# Editing a minibinder against a Rhodobacterales glycosyltransferase

The target is a glycosyltransferase family 2 protein from Rhodobacterales.

Target sequence: MRQPPLVSVIIPAHNAAGFLARAVHSVQAQSMTDWEALIIDDASEDDTRTLAAEFQAQDPRIRALSLTQNQGAGVARNTGIDAAQGRYIAFLDSDDSWLPDKLARQLALINETGAALCYGAFWRDRGARKRLVKPPARLDRAQLLRGNAIGCLTAMYDRAQLGRRYFPDMALRQDWALWLDILKETGFAVGVTDPVAIYHARAGSLSSNKWKALAANWRFYRDVERIGAPKATWLLGESSLRRVLRG

Starting binder: MDEILKEKLEEFKKTGSELAMSYILFRNVMNHDKDIDPEIVLEILRVFKEYIRNGKVKFKKAIITYLEDYLDYVENEEIREEIKEAIEELKK

Predicted complex (target, then binder):
């Protein structure tokens, strides 16, 4: 009987024929090789499913699963979590990529600290300009409530400590909700402060409507995290001030 | 140095696997800040251009993405020209 892989990499994909290969190749290029990758095709209309099937046919560590209807990244990720056999569950969106030592560095940090949730720094790449997104080396729930410092493309959790944990049924901020829920139990998460991943921003990314973002964060604090109105107001005010002071 | 790239190029020549081609391109982008022998890169690109001209490229979007990513990092004019020609051929 084959031993299960150490890490299960969950890759949701919807209409990702242009980007999926870059994401999967970044997993194939990891210095830590004891992984499986689960590509979850969320009812794509382009060549995504065919490309995922080709990866499965050529690399025995890769599995391709397809949903019959487009149900969003959260459902796709949860489908992958259900099928995962690895001790660690890691996440990679189909339009992002990992640096070659990501898994090795994060596993070393987990081994040193015993943390059940690990994250890392990453590059935000806009073509001509790169920006380092560097989270704190250690986070607790109070810190994470002030803003989601955990990039989903870097996140990895220990299924042996936590069991299977799922993204809640939400349109936005489902990753933030999951990390906050984990931190209620674990008290802390740890992060590699050197870059481990690349977020590939595209020209023409939708400009944020800051009133919509404020309203969405209010609903998140009040309805999802069930935080009282005074504290939610404080959190929104602090977050807004931090953005202004950054410039 | 790039024994992995040479091995994958031979695999591509034998099988015509577009995933082998896309992996080679991915590795070139990933290692853009290291000195890759320009002659190896040119050989790779010439082999890819011949495949593109002669074959039915199945995963055009993925290959174009890599070539465009690579073009952002390459300063060598001969290599840049080979990349641009490959992209133009794919878009036909």
């Amino acid at each position: 009987m084959r031993q299960p892989p150490l890490v299960s990499v969950i890759i949701p994909a919807h209409n990702a024929a242009g980007f999926l290969a870059r994401a999967v190749h970044s997993v194939q290029a990891q210095s830590m090789t004891d992984w499986e990758a689960l590509i979850i095709d969320d009812a794509s209309e382009d060549d995504t499913r065919t490309l995922a099937a080709e990866f499965q046919a050529q690399d025995p560590r890769i599995r391709a699963l397809s949903l019959t209807q487009n149900q969003g990244a959260g459902v796709a990720r949860n489908t992958g979590i259900d099928a995962a056999q690895g001790r660690y569950i890691a996440f990679l969106d189909s339009d992002d990529s990992w640096l070659p030592d990501k898994l090795a560095r994060q596993l070393a940090l987990i081994n040193e600290t015993g943390a059940a949730l690990c994250y890392g720094a990453f590059w935000r790449d806009r073509g001509a300009r790169k920006r380092l997104v560097k989270p704190p080396a250690r986070l607790d729930r109070a810190q994470l409530l002030r803003g989601n410092a955990i990039g989903c493309l870097t996140a990895m959790y220990d299924r042996a400590q936590l069991g299977r944990r799922y993204f809640p049924d939400m349109a936005l901020r489902q990753d933030w909700a999951l990390w906050l829920d984990i931190l209620k139990e674990t008290g802390f998460a740890v992060g590699v402060t050197d870059p481990v991943a690349i977020y590939h921003a595209r020209a023409g990314s939708l400009s944020s409507n800051k009133w919509k973002a404020l309203a969405a964060n209010w609903r998140f604090y009040r309805d999802v995290e069930r935080i009282g109105a005074p504290k939610a107001t404080w959190l929104l005010g602090e977050s807004s001030l931090r953005r202004v002071l950054r410039g | 140095m790039d024994e992995i790239l040479k091995e994958k190029l031979e695999e591509f020549k034998k099988t015509g696997s577009e995933l082998a081609m896309s992996y080679i391109l991915f590795r070139n982008v990933m290692n853009h800040d290291k000195d890759i022998d320009p002659e190896i890169v040119l050989e790779i690109l010439r082999v890819f251009k011949e495949y593109i001209r002669n074959g039915k490229v199945k995963f055009k979007k993925a290959i174009i993405t890599y070539l465009e990513d690579y073009l952002d990092y390459v300063e060598n004019e001969e290599i840049r020209e080979e990349i641009k020609e490959a992209i133009e051929e794919l878009k036909k």

Every structure here is a model, and every gain, loss or tie is computed rather than measured.

## Round 1: S17N and M30Q

Problem: What do S17N, in a binder loop, and M30Q, in its second helix, do together?

Solution: The pair is predicted to bind better and enters the parent sequence. N17 keeps serine's hydrogen bond to target Q58, and Q30 rests against target P100 as methionine did. Binder R27 gains contact with target A29, which may help, but neither edit can be credited individually.

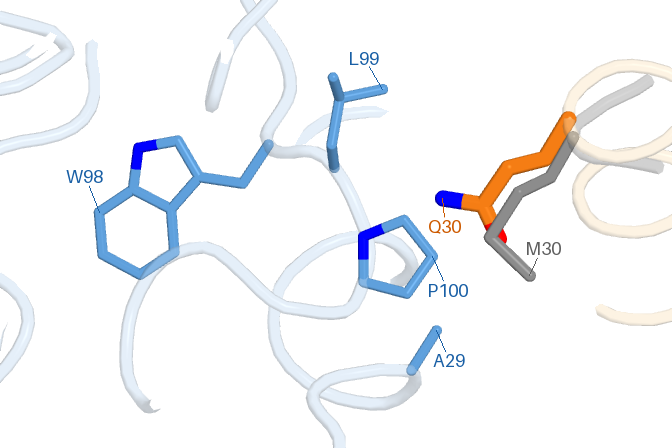
M30Q near target A29, W98 and P100, with the old side chain gray, the new one orange and target residues blue. In every panel, a dashed line is a polar contact in that particular model; the text follows the consensus of the predictions, so the two can differ.

## Round 2: F26Y and D72F

Problem: How does the binder fare with F26Y in helix 2 and D72F in helix 4?

Solution: The predicted effect is negative, so both are dropped. F26 lies against target R22, H25 and S26, whereas tyrosine loses R22, perhaps to accommodate its hydroxyl. F72 reaches target G127 and A128, where aspartate only grazed G127, but that extra contact brings no net gain.

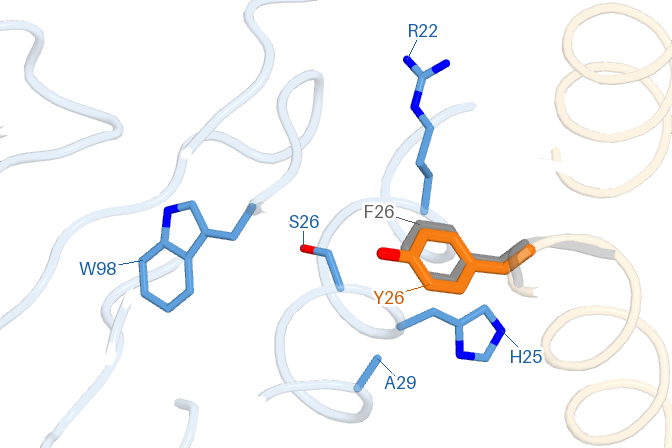
F26Y beside target R22, H25 and S26.

## Round 3: F26L and Y73I

Problem: What if two binder aromatics become aliphatic, through F26L and Y73I?

Solution: This is a far poorer predicted binder, and the parent sequence stands. L26 retains only target H25. I73 gives up tyrosine's hydrogen bonds to target D125 and the G127 backbone, along with its packing against K130. Either shorter side chain could be responsible.

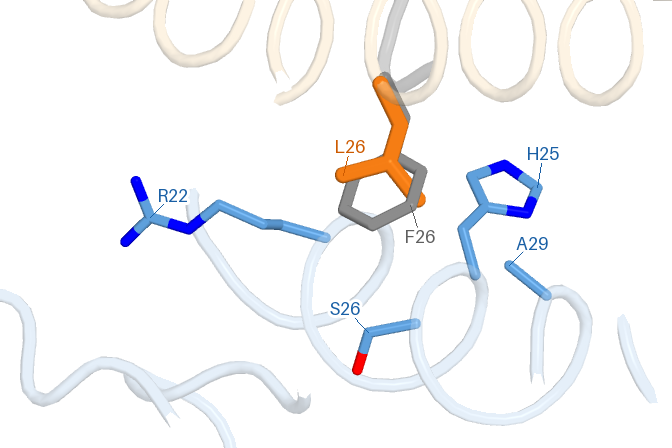
F26L with target R22, H25 and S26.

## Round 4: L19M and A62E

Problem: What comes of L19M in helix 2 combined with A62E in helix 4?

Solution: The pair is expected to reduce affinity sharply and is discarded. M19 keeps leucine's contacts with target E54, F55 and Q58 and adds L51, while E62 presses on target A21, which alanine only brushed. Binder K58 gains a salt bridge to target E54, but T65 and Y73 lose their hydrogen bonds to the target's G18 backbone and D125. The longer side chains may shift how helix 4 sits.

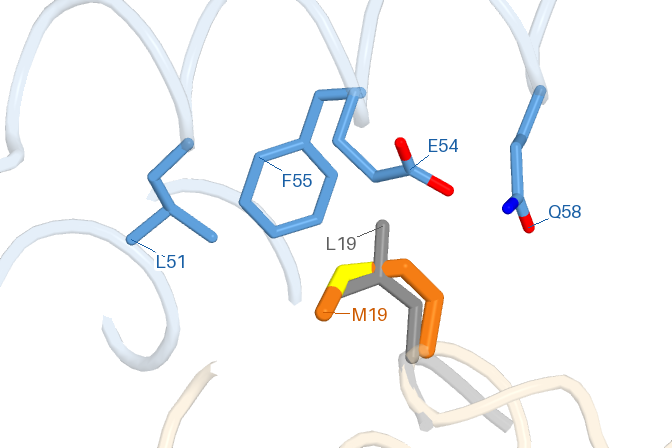
L19M among target L51, E54, F55 and Q58.

## Round 5: I63F

Problem: What does I63F, in the binder's fourth helix, do alone?

Solution: It is computed to be favorable and joins the parent sequence. Neither residue touches the target consistently, so contacts do not explain the gain. The ring might improve the binder's own packing.

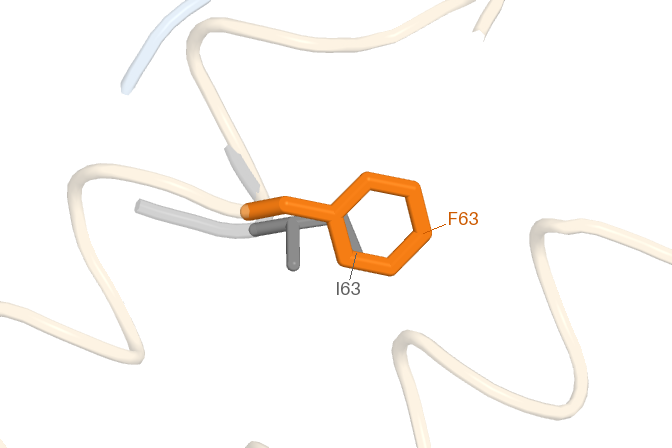
I63F, with no target residue close enough to draw.

## Round 6: L19W and T65H

Problem: What happens when L19W and T65H add rings to helices 2 and 4?

Solution: The design is predicted to bind much worse, and neither edit stays. W19 adds target L51 to leucine's contacts. H65 trades threonine's hydrogen bond to the target G18 backbone for one to R22, and leans on target F19 and R22. Binder Y23 loses its backbone hydrogen bond to target H25, suggesting that the added bulk disturbs the fit.

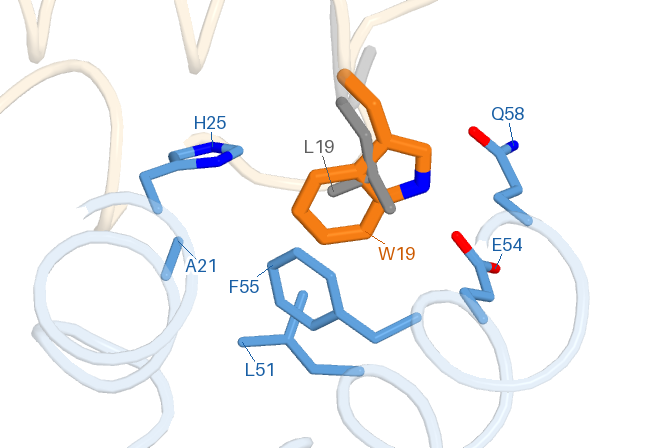
L19W near target H25, L51, E54, F55 and Q58.

## Round 7: K58R

Problem: Does K58R, in a binder loop, make a difference?

Solution: The predicted effect is neutral, so lysine remains. Both positive side chains form a salt bridge with target E54, and apparently either will do.

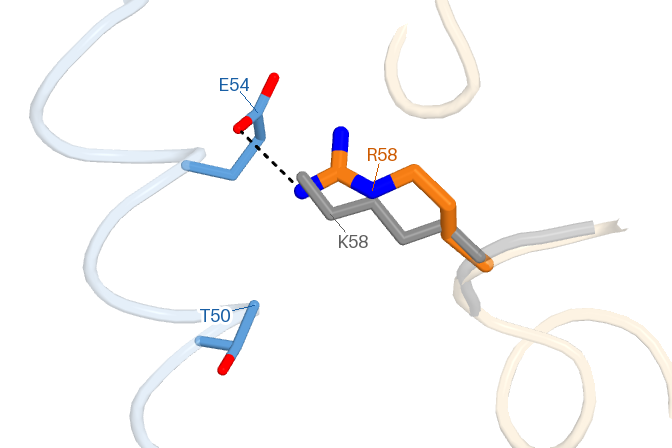
K58R beside target T50 and E54.

## Round 8: Y23F and G55T

Problem: How does Y23F in helix 2 fare alongside the loop edit G55T?

Solution: Predicted binding is essentially unchanged, and the parent sequence stays. F23 keeps both the packing and the hydrogen bond to target H25. That bond uses the binder's backbone, so it needs no hydroxyl. Neither glycine nor threonine at binder position 55 has lasting target contact.

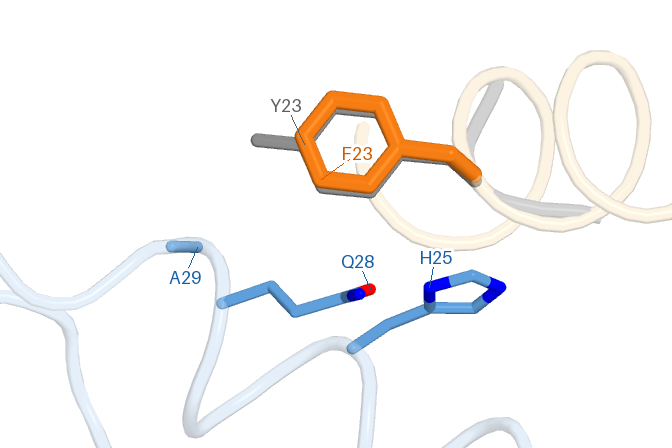
Y23F near target H25, Q28 and A29.

## Round 9: Y23F and F59M

Problem: What if Y23F is paired with the loop edit F59M instead?

Solution: The pair is computed to be about neutral and is not kept. F23 again preserves the contacts with target H25. F59 spans target T50, L51 and E54, while methionine touches only L51, hinting that this hydrophobic contact is the useful one.

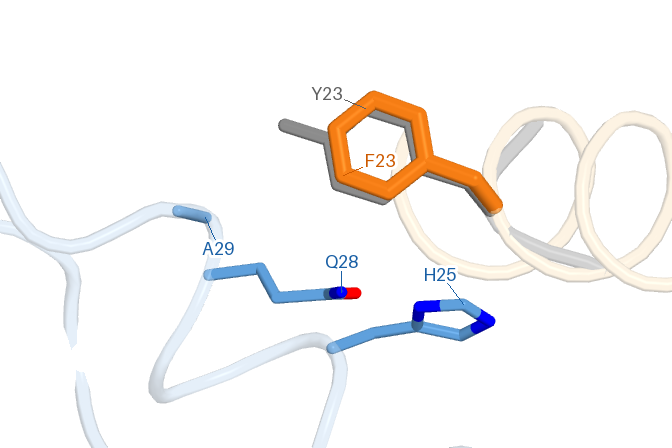
Y23F with target H25, Q28 and A29.

## Round 10: Y23E and F59L

Problem: How do Y23E and F59L compare with the parent sequence?

Solution: The predicted effect is strongly negative, and both are rejected. E23 still packs against target H25 and keeps the backbone bond, and L59 touches only target L51, as methionine did. These contacts leave the drop unexplained. Replacing a ring with a charge may be costly, or leucine may fit poorly.

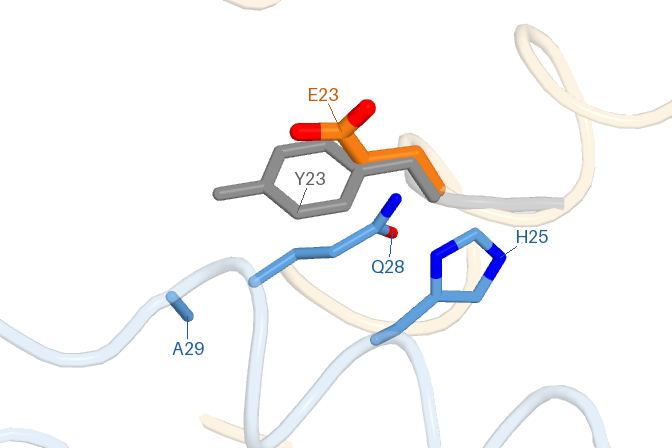
Y23E beside target H25, Q28 and A29.

## Round 11: F59M and Y66E

Problem: What does F59M do together with Y66E in helix 4?

Solution: The combination is expected to enhance affinity, and both edits enter the parent sequence. M59 again contacts only target L51. Y66 packed against target A21 and R22 and hydrogen-bonded to the R22 backbone, whereas E66 merely skims these residues and H25. A negative charge near R22 may help, or losing the ring may ease crowding, though Y66E is never tested alone.

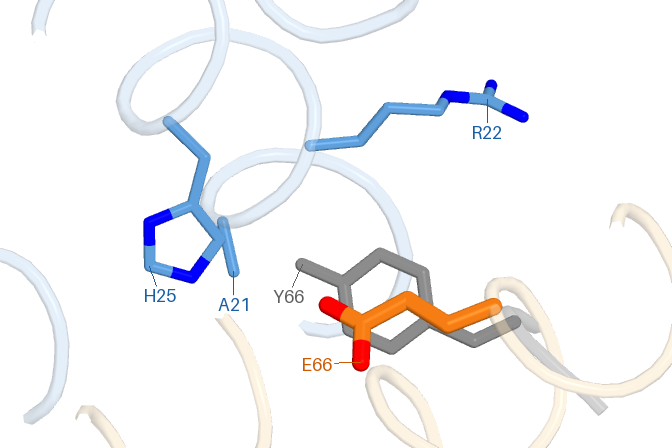
Y66E near target A21, R22 and H25.

## Round 12: L19R

Problem: What follows from placing a positive charge in helix 2 with L19R?

Solution: The result is a much poorer predicted binder, so leucine stays. L19 nestles against target E54, F55 and Q58, but the arginine variant cannot be placed reliably, leaving its contacts unknown. A long, charged side chain plausibly suits the surface around F55 badly, even with E54 nearby.

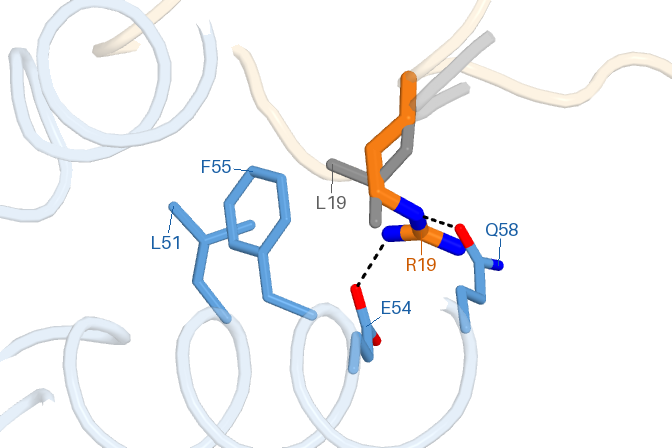
L19R with target L51, E54, F55 and Q58.

## Round 13: L19H

Problem: And what about histidine at that position, L19H?

Solution: It is computed to be highly unfavorable and is set aside. H19 keeps leucine's partners and even hydrogen-bonds to target E54. Taken with the other replacements, this suggests that the site prefers leucine's compact, nonpolar shape to additional contacts.

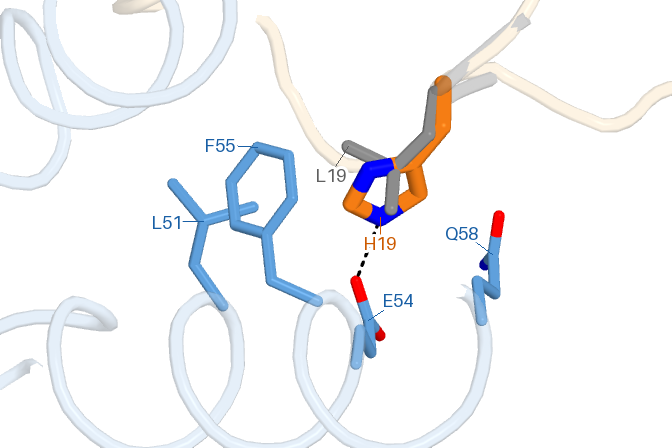
L19H among target L51, E54, F55 and Q58.

## Round 14: M59F and Y73A

Problem: What happens when M59F restores the loop's phenylalanine and Y73A trims helix 4?

Solution: The design is predicted to bind about as well, and the parent sequence is retained. F59 regains target T50 and E54 alongside L51, while A73 loses the hydrogen bond to target D125. The effects may cancel, or both may be small.

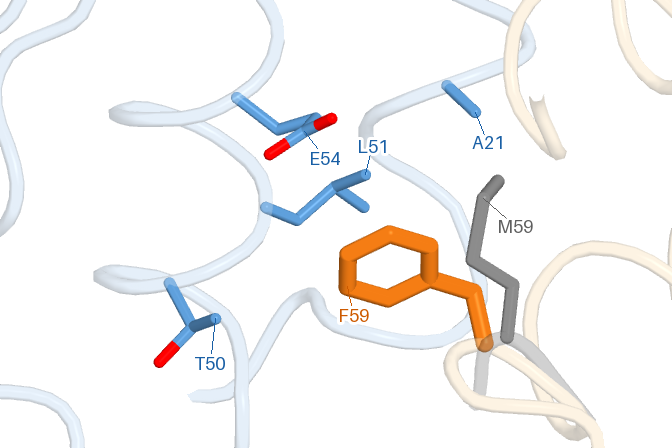
M59F near target T50, L51 and E54.

## Round 15: M59T

Problem: How does the binder respond to M59T alone?

Solution: The edit is expected to reduce affinity greatly, so methionine stays. M59 packs against target L51, which threonine hardly reaches. A short, polar side chain probably leaves that hydrophobic surface uncovered.

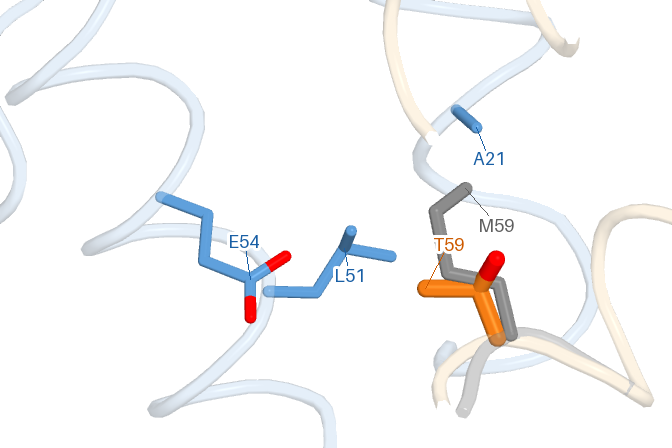
M59T beside target A21, L51 and E54.

## What this target wants

The best design carries S17N, M30Q, F59M, I63F and Y66E. It has a confidently modelled interface and is predicted to bind far better than the starting binder.

Final binder: MDEILKEKLEEFKKTGNELAMSYILFRNVQNHDKDIDPEIVLEILRVFKEYIRNGKVKMKKAFITELEDYLDYVENEEIREEIKEAIEELKK

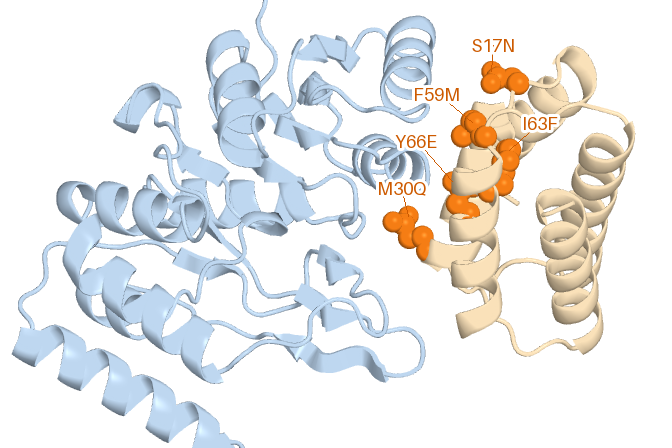
The final complex, with the target pale blue, the binder pale orange and the changed side chains as orange spheres.

The predictions favor leucine at binder position 19, against target E54, F55 and Q58, and methionine or phenylalanine at 59, covering target L51. Around target H25, they favor phenylalanine at 26 and either tyrosine or phenylalanine at 23, although those positions were only edited in pairs. F63 helps without steady target contact, and E66 is favored in combination with M59.

Polar contacts complete the modelled interface. Binder N17, S22, T65 and Y73 hydrogen-bond to target Q58, H25, the G18 backbone and D125 respectively, and binder D69 forms a salt bridge with target R22. Of these, Y73 may be dispensable.

The predictions argue against bulky, polar or charged replacements for binder L19 and against threonine at 59, and less conclusively against glutamate at 23 or tyrosine or leucine at 26. On this surface, they favor a good fit over simply touching more residues.